Mutating a minibinder against a thioredoxin

The target is the thiol-disulfide isomerase/thioredoxin of Allomuricauda pacifica.

Target sequence: MFCLSTFTGVCQDYNQEITMENGKKFMVGKITEEGLNNEPYQTWFKNGYESYMVDEQITKMFKKSLKKHDVKLFLGTWCGDSKREVPRVLKILKKCEFPKSQLEIVALDRRKEHYKKSPTGEEKGWSIVKVPTIIFLKDGKEVNRIVESPIESLEEDMAQILLDKPYTPNYAHLSKTK

Starting binder: MTEEERRRAAREELRRELEAFLATLPPSFDPWKVSQNPANPAAERIMALRRKIFKAGFTLKEILQ

In silico complex, binder last:
Amino acid sequence: MFCLSTFTGVCQDYNQEITMENGKKFMVGKITEEGLNNEPYQTWFKNGYESYMVDEQITKMFKKSLKKHDVKLFLGTWCGDSKREVPRVLKILKKCEFPKSQLEIVALDRRKEHYKKSPTGEEKGWSIVKVPTIIFLKDGKEVNRIVESPIESLEEDMAQILLDKPYTPNYAHLSKTK
Amino acid sequence: MTEEERRRAAREELRRELEAFLATLPPSFDPWKVSQNPANPAAERIMALRRKIFKAGFTLKEILQ
């Protein structure tokens, strides 16, 4: 891959957007939370973010442990489950004062030939079978993940994972998610 | 009393408390979705009960089984 060979155009590291023939847009590759505050994503993102009530009594139980982890968040800006959960996850992380430097957000393609892939390959090796998928890592190793939707609630599921209690993610039989 | 018997008794008490509260609500009420719908008037009470269950070392699923 040669970023220098693309200087007849634009080399974009974050918030890459694809426009389909029908005019619909979606993001691919690494993104920032700020990228979701632009059209056409801001309506579902802002509405979900502002309306969600974070259970701070639960987040206080895991906040210290969370800060010792890296988080990978895989999503589809076209996916209803991602539109529901992603604003909530990001609000929880904000309430926990989670460092942005420890958070990686990756948007995956909706097109048949590239389905659930990123053009720069961040999903490779992580067995992303559904979106959203939230992976918690400690010292470079996966601790556990939340897949598609929480089993109890985002806060309760995160507490199970981050306090080292038993947790089996959705779709565990399809991948190595131990 | 053994630790296992103590844990079983605690689970049974939490189950009874949860079921008594749920009995005051419509049968279609979903205790997993209350924290995601804060406009529901039962939301704060069921969320407090879920926290009590969680802090006691159980999940809502374990109690309702």

All structures and binding effects here are computed, not measured, and may be mistaken.

Step 1. What happens to predicted affinity when Gln36→Asn/Arg50→Lys/Arg51→Ile is introduced into the binder? Gln36, in a loop, touches target Arg88. On helix 2, Arg50 forms a salt bridge with target Glu156 and hydrogen-bonds to Glu152's backbone, while Arg51 pairs with target Asp55 and lies against Gln57 and Ile58. Result: It falls sharply, so the start remains the working design. No reliable complex emerges. Isoleucine cannot form a salt bridge, and lysine may not reproduce arginine's hydrogen bonding.

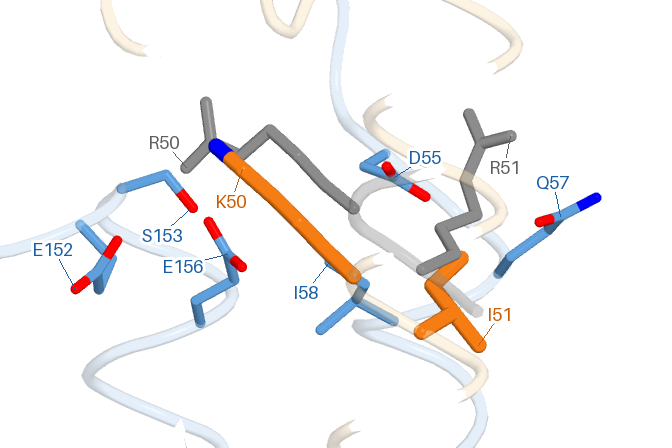
Arg50→Lys/Arg51→Ile near target Asp55, Glu152 and Glu156, with old side chains gray, new ones orange and target residues blue. Dashes in these pictures mark polar contacts in a single prediction; the text follows the consensus of the predictions, so the two can differ.

Step 2. Is Pro38→Ile/Arg51→Glu/Lys55→Arg a neutral change for predicted binding? Loop residue Pro38 touches target Met53, Arg51 pairs with target Asp55, and Lys55, on helix 2, meets target Met61. Result: No, it's detrimental, and is dropped. The binder's placement is uncertain, but Glu51 would plausibly repel the aspartate.

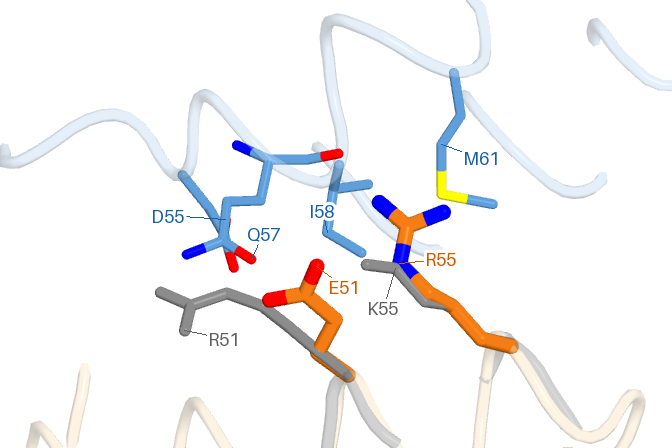
Arg51→Glu/Lys55→Arg laid onto the earlier pose, near target Asp55 and Met61.

Step 3. Does Arg51→Asn/Phe54→Leu count as affinity-enhancing, affinity-reducing or affinity-neutral? Arg51 bridges to target Asp55, and Phe54, on helix 2, nestles among target Met61, Glu156, Ala159 and Gln160. Result: Strongly affinity-reducing in the prediction, and not kept. Docking is unresolved. Asparagine lacks arginine's charge and reach, though either mutation could be responsible.

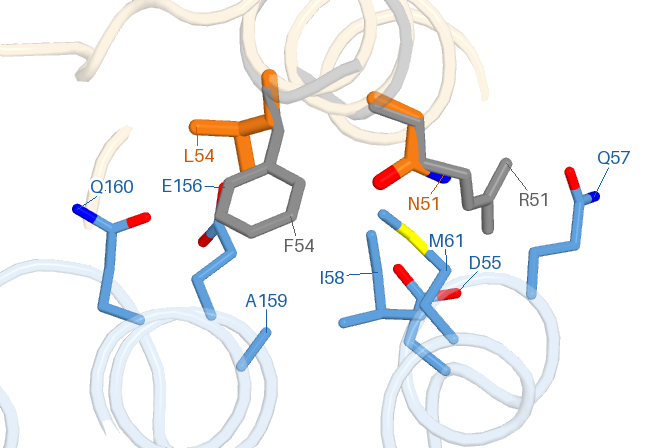
Arg51→Asn/Phe54→Leu laid onto the earlier pose, near target Asp55, Ile58 and Met61.

Step 4. With Met47→Asn/Phe54→Glu, does the binder become less sticky? Met47, on helix 2, grazes target Asp55, and Phe54 covers the patch around target Met61 and Ala159. Result: Yes, it is predicted to be far less sticky, and is discarded. No dependable pose appears. Glu54 would put a negative charge on a greasy patch beside target Glu156, probably a poor match.

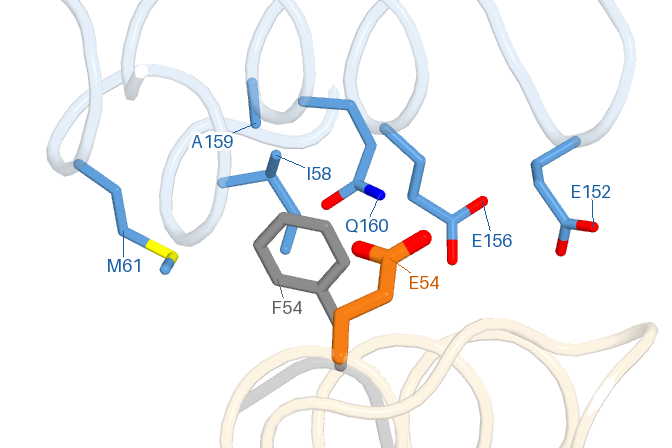
Phe54→Glu laid onto the earlier pose, near target Met61, Glu156 and Ala159.

Step 5. Does Ser28→Asn/Gln36→Arg/Thr59→Arg, all in loops, reduce the binder's hold? Ser28 has no lasting target contact, Gln36 touches target Arg88, and Thr59 brushes target Glu152 and Gln160. Result: No, the predicted hold becomes firmer, and this is the new working design. Arg36 lies against target Tyr52 and hydrogen-bonds to it. Arg59 rests on target Glu152 and Gln160 and pairs with Asp157, while Asn28 stays uninvolved. Long, positive side chains seem to suit this acidic surface.

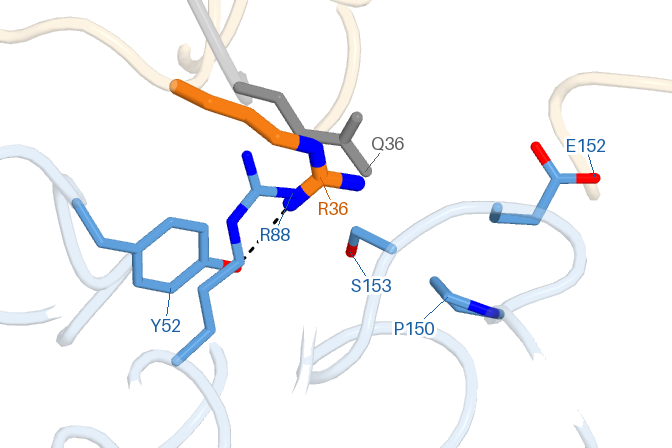
Gln36→Arg near target Tyr52, Arg88 and Glu152.

Step 6. In which direction does Pro38→His/Arg51→Leu/Phe54→Leu shift affinity? Pro38 now touches target Ser51 and Met53, Arg51 pairs with target Asp55, and Phe54 sits by target Met61. Result: Downward; affinity likely drops steeply, and the working design stands. The complex is poorly defined. Leu51 cannot make the salt bridge, a possible cause shared with earlier losses.

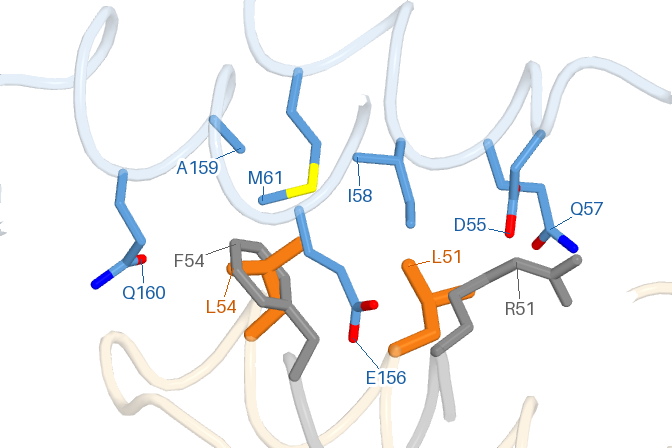
Arg51→Leu/Phe54→Leu near target Asp55, Ile58 and Met61.

Step 7. What does Pro38→Leu/Arg50→Asn do to predicted affinity? Pro38 contacts target Ser51 and Met53, and Arg50 links target Glu152 and Glu156. Result: It falls sharply, and neither mutation is kept. No convincing pose is found. Short, neutral asparagine cannot replace the salt bridge, and losing proline may loosen the loop.

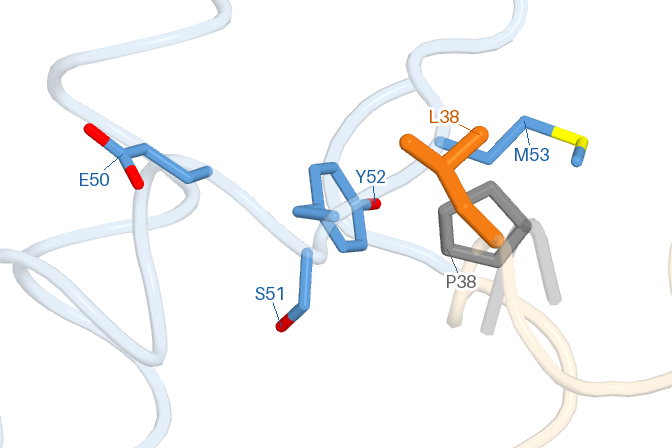
Pro38→Leu near target Ser51, Tyr52 and Met53.

Step 8. Is Arg36→Gln/Arg59→Thr neutral for predicted binding? Arg36 hydrogen-bonds to target Tyr52, and Arg59 pairs with target Asp157. Result: No, it's detrimental, so both arginines stay. Gln36 still touches target Tyr52 and Thr59 touches target Glu152, but the hydrogen bond and salt bridge vanish. Since Asn28 remains, this reversal credits the arginines for the gain in step 5, without separating the two.

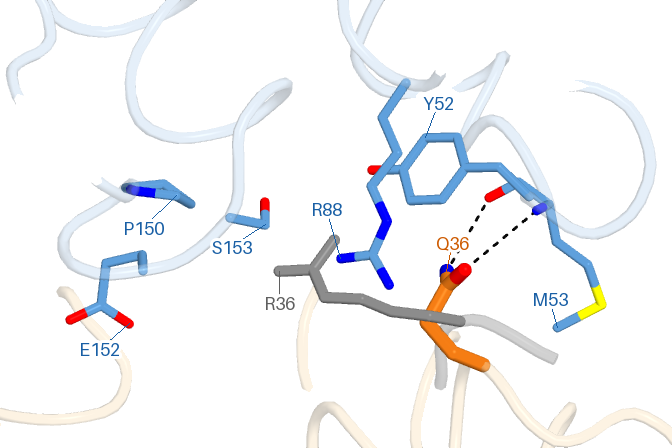
Arg36→Gln near target Tyr52, Met53 and Arg88.

Step 9. How would you categorise Arg59→Gln/Leu60→Thr? Arg59 contacts target Glu152, Asp157 and Gln160, and Leu60, on helix 3, hydrogen-bonds through its backbone to target Glu152. Result: Predicted to be affinity-reducing, and set aside. Thr60 keeps the backbone bond, but Gln59 touches only target Glu152. Binder Arg50 gains a salt bridge to that glutamate, apparently too little compensation.

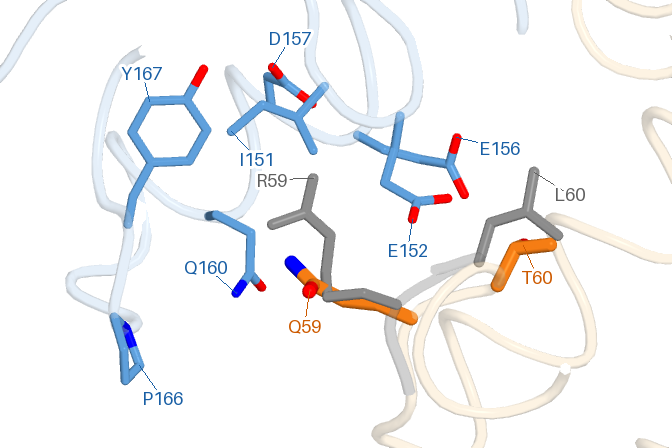
Arg59→Gln/Leu60→Thr near target Glu152, Asp157 and Gln160.

Step 10. Is the Ala43→Tyr/Lys61→Asn variant less sticky? Ala43, on helix 2, skims target Met53, and Lys61, on helix 3, makes a backbone hydrogen bond to target Glu152. Result: Yes, less sticky in the prediction, and not adopted. Its position on the target is unclear. Tyrosine may crowd the interface, or the lost positive charge may matter.

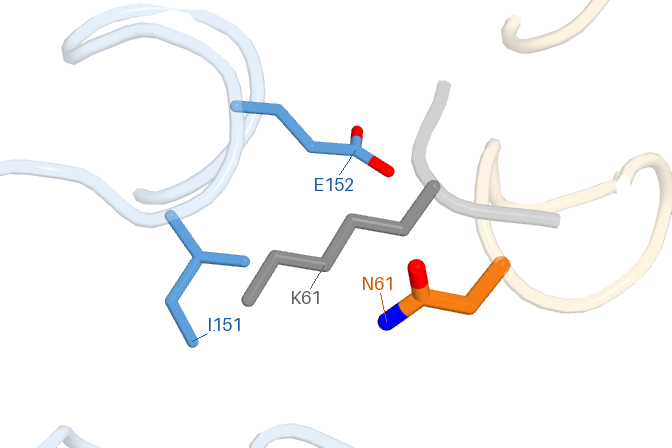
Lys61→Asn near target Ile151 and Glu152.

Step 11. Does Met47→Arg/Phe54→Leu weaken the hold? Met47 now lies against target Met53 and Asp55, and Phe54 against target Met61, Glu156, Ala159 and Gln160. Result: No, the predicted hold becomes much firmer, giving a new working design. Leu54 keeps those partners and adds target Ile58, while Arg47 makes no persistent contact. Elsewhere, Arg36 reaches target Met53, and Phe58's backbone bonds to target Gln160. Leucine may fit better, or the added charge may help. The losses with Leu54 in steps 3 and 6 probably came from its companion mutations, which both times removed Arg51.

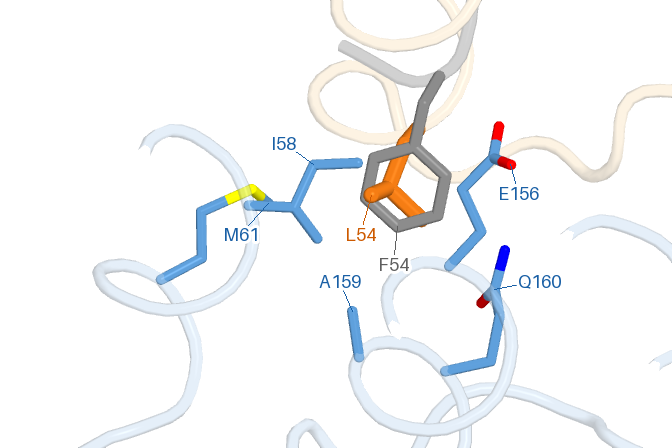
Phe54→Leu near target Ile58, Met61 and Ala159.

Step 12. Which way does Lys55→Met/Phe58→Ile move affinity? Lys55 leans on target Met61, and loop residue Phe58 makes the backbone bond to target Gln160. Result: Downward; a large drop is expected, and both are rejected. No trustworthy complex forms. Branched isoleucine might distort the loop, and methionine removes a positive charge.

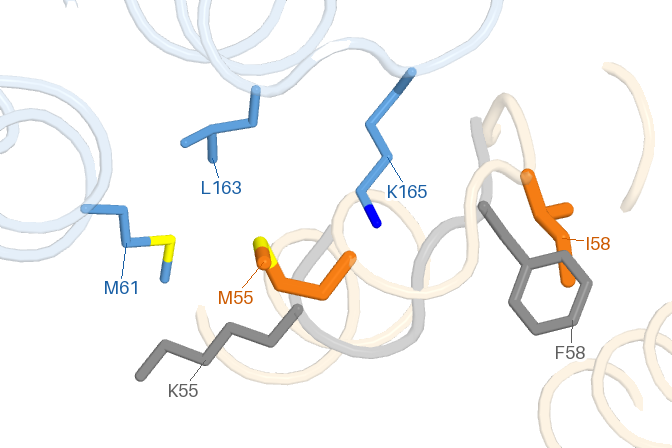
Lys55→Met/Phe58→Ile near target Met61, Leu163 and Lys165.

Step 13. What happens to predicted affinity with Arg50→Ala/Phe58→His? Arg50 engages target Glu156 and Glu152's backbone, and Phe58 bonds to target Gln160. Result: It falls sharply, leaving the working design unchanged. The binding mode is uncertain. Alanine can make neither of arginine's polar contacts, a likely cost, though His58 may contribute.

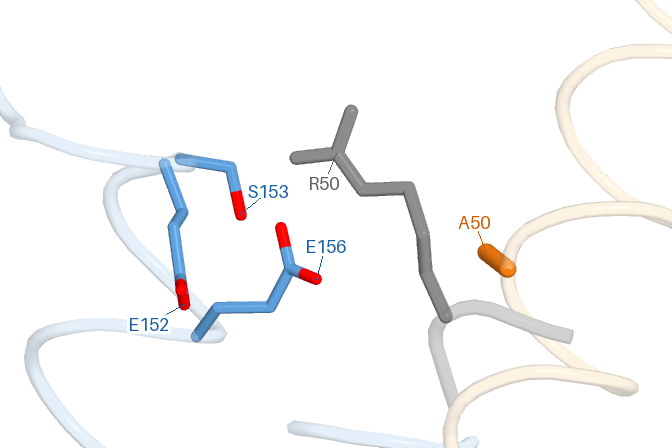
Arg50→Ala laid onto the earlier pose, near target Glu152, Ser153 and Glu156.

Step 14. Is Glu19→Arg/Asn40→Asp neutral for predicted binding? Neither Glu19, on helix 1, nor Asn40, in a loop, touches the target consistently. Result: No, it's beneficial, and becomes the working design. The new residues also lack stable target contacts, so contacts do not explain the gain.

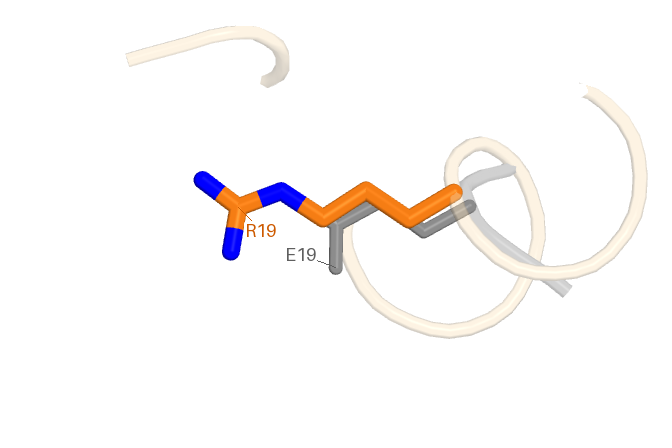
Glu19→Arg, with no target residue close enough to draw.

Step 15. Is Arg51→Asn/Arg59→Tyr affinity-enhancing, affinity-reducing or affinity-neutral? Arg51 pairs with target Asp55, while Arg59 now pairs with target Glu152 and touches Gln160 and Tyr167. Result: Predicted to be strongly affinity-reducing, and not kept. Asn51 hydrogen-bonds to target Gln57 and touches Met61, and Tyr59 hydrogen-bonds to target Asp157. However, Arg50 picks up target Asp55, and Arg36 loses target Tyr52 and Met53. The binder seems to shift once both original salt bridges are gone.

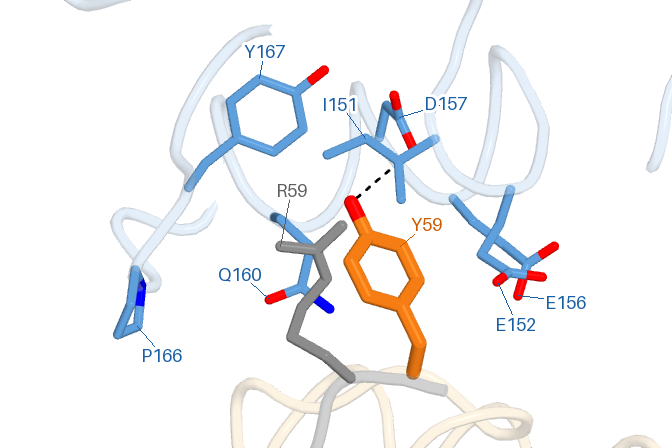
Arg59→Tyr near target Glu152, Asp157 and Gln160.

Step 16. Does Arg51→Lys/Leu60→His reduce the hold? Arg51 contacts target Asp55, Gln57 and Ile58, and Leu60 rests on target Glu152 and bonds to it through the backbone. Result: Yes, the predicted hold is greatly reduced, and the variant is dropped. No credible pose remains. Lysine keeps the charge, so arginine's flat, hydrogen-bonding tip may matter, unless His60 is responsible.

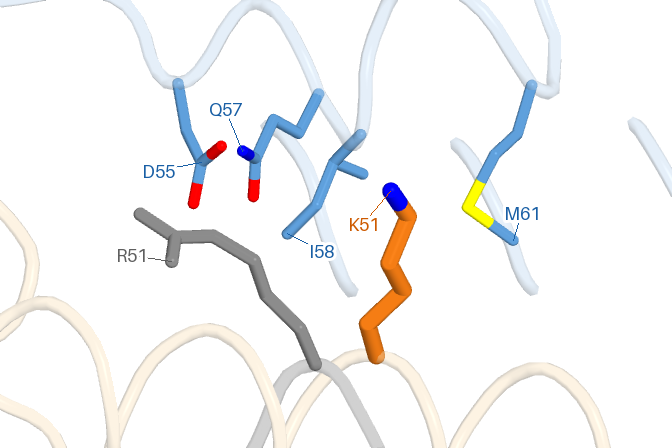
Arg51→Lys near target Asp55, Gln57 and Ile58.

The best design comes from step 14. It carries Glu19→Arg/Ser28→Asn/Gln36→Arg/Asn40→Asp/Met47→Arg/Phe54→Leu/Thr59→Arg and is predicted to bind far better than the start, with a confidently modelled interface.

Final binder: MTEEERRRAAREELRRELRAFLATLPPNFDPWKVSRNPADPAAERIRALRRKILKAGFRLKEILQ

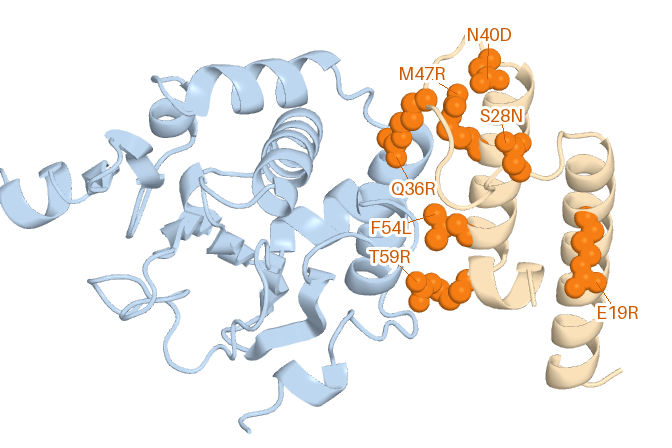
The final complex, with the target pale blue, the binder pale orange and side chains that differ from the start as orange spheres.

The predictions favor arginines facing this target's acidic residues: binder Arg50 for target Glu156 and Glu152's backbone, Arg51 for target Asp55, Arg59 for target Glu152 or Asp157, and Arg36 for target Glu155, Tyr52 and Met53. Between them, position 54 suits a hydrophobic side chain, with leucine in the best design, against target Ile58, Met61 and Ala159. Binder Pro38 and Lys55 cover target Met53 and Met61 respectively, while the backbones of Phe58 and Leu60 bond to target Gln160 and Glu152.

The predictions disfavor acids at binder positions 51 and 54, and replacing the interface arginines, even with lysine at 50 or 51. Variants altering Pro38, Lys55, Phe58 or Leu60 also fared worse. Every step combined mutations, so these preferences for individual positions remain inferences.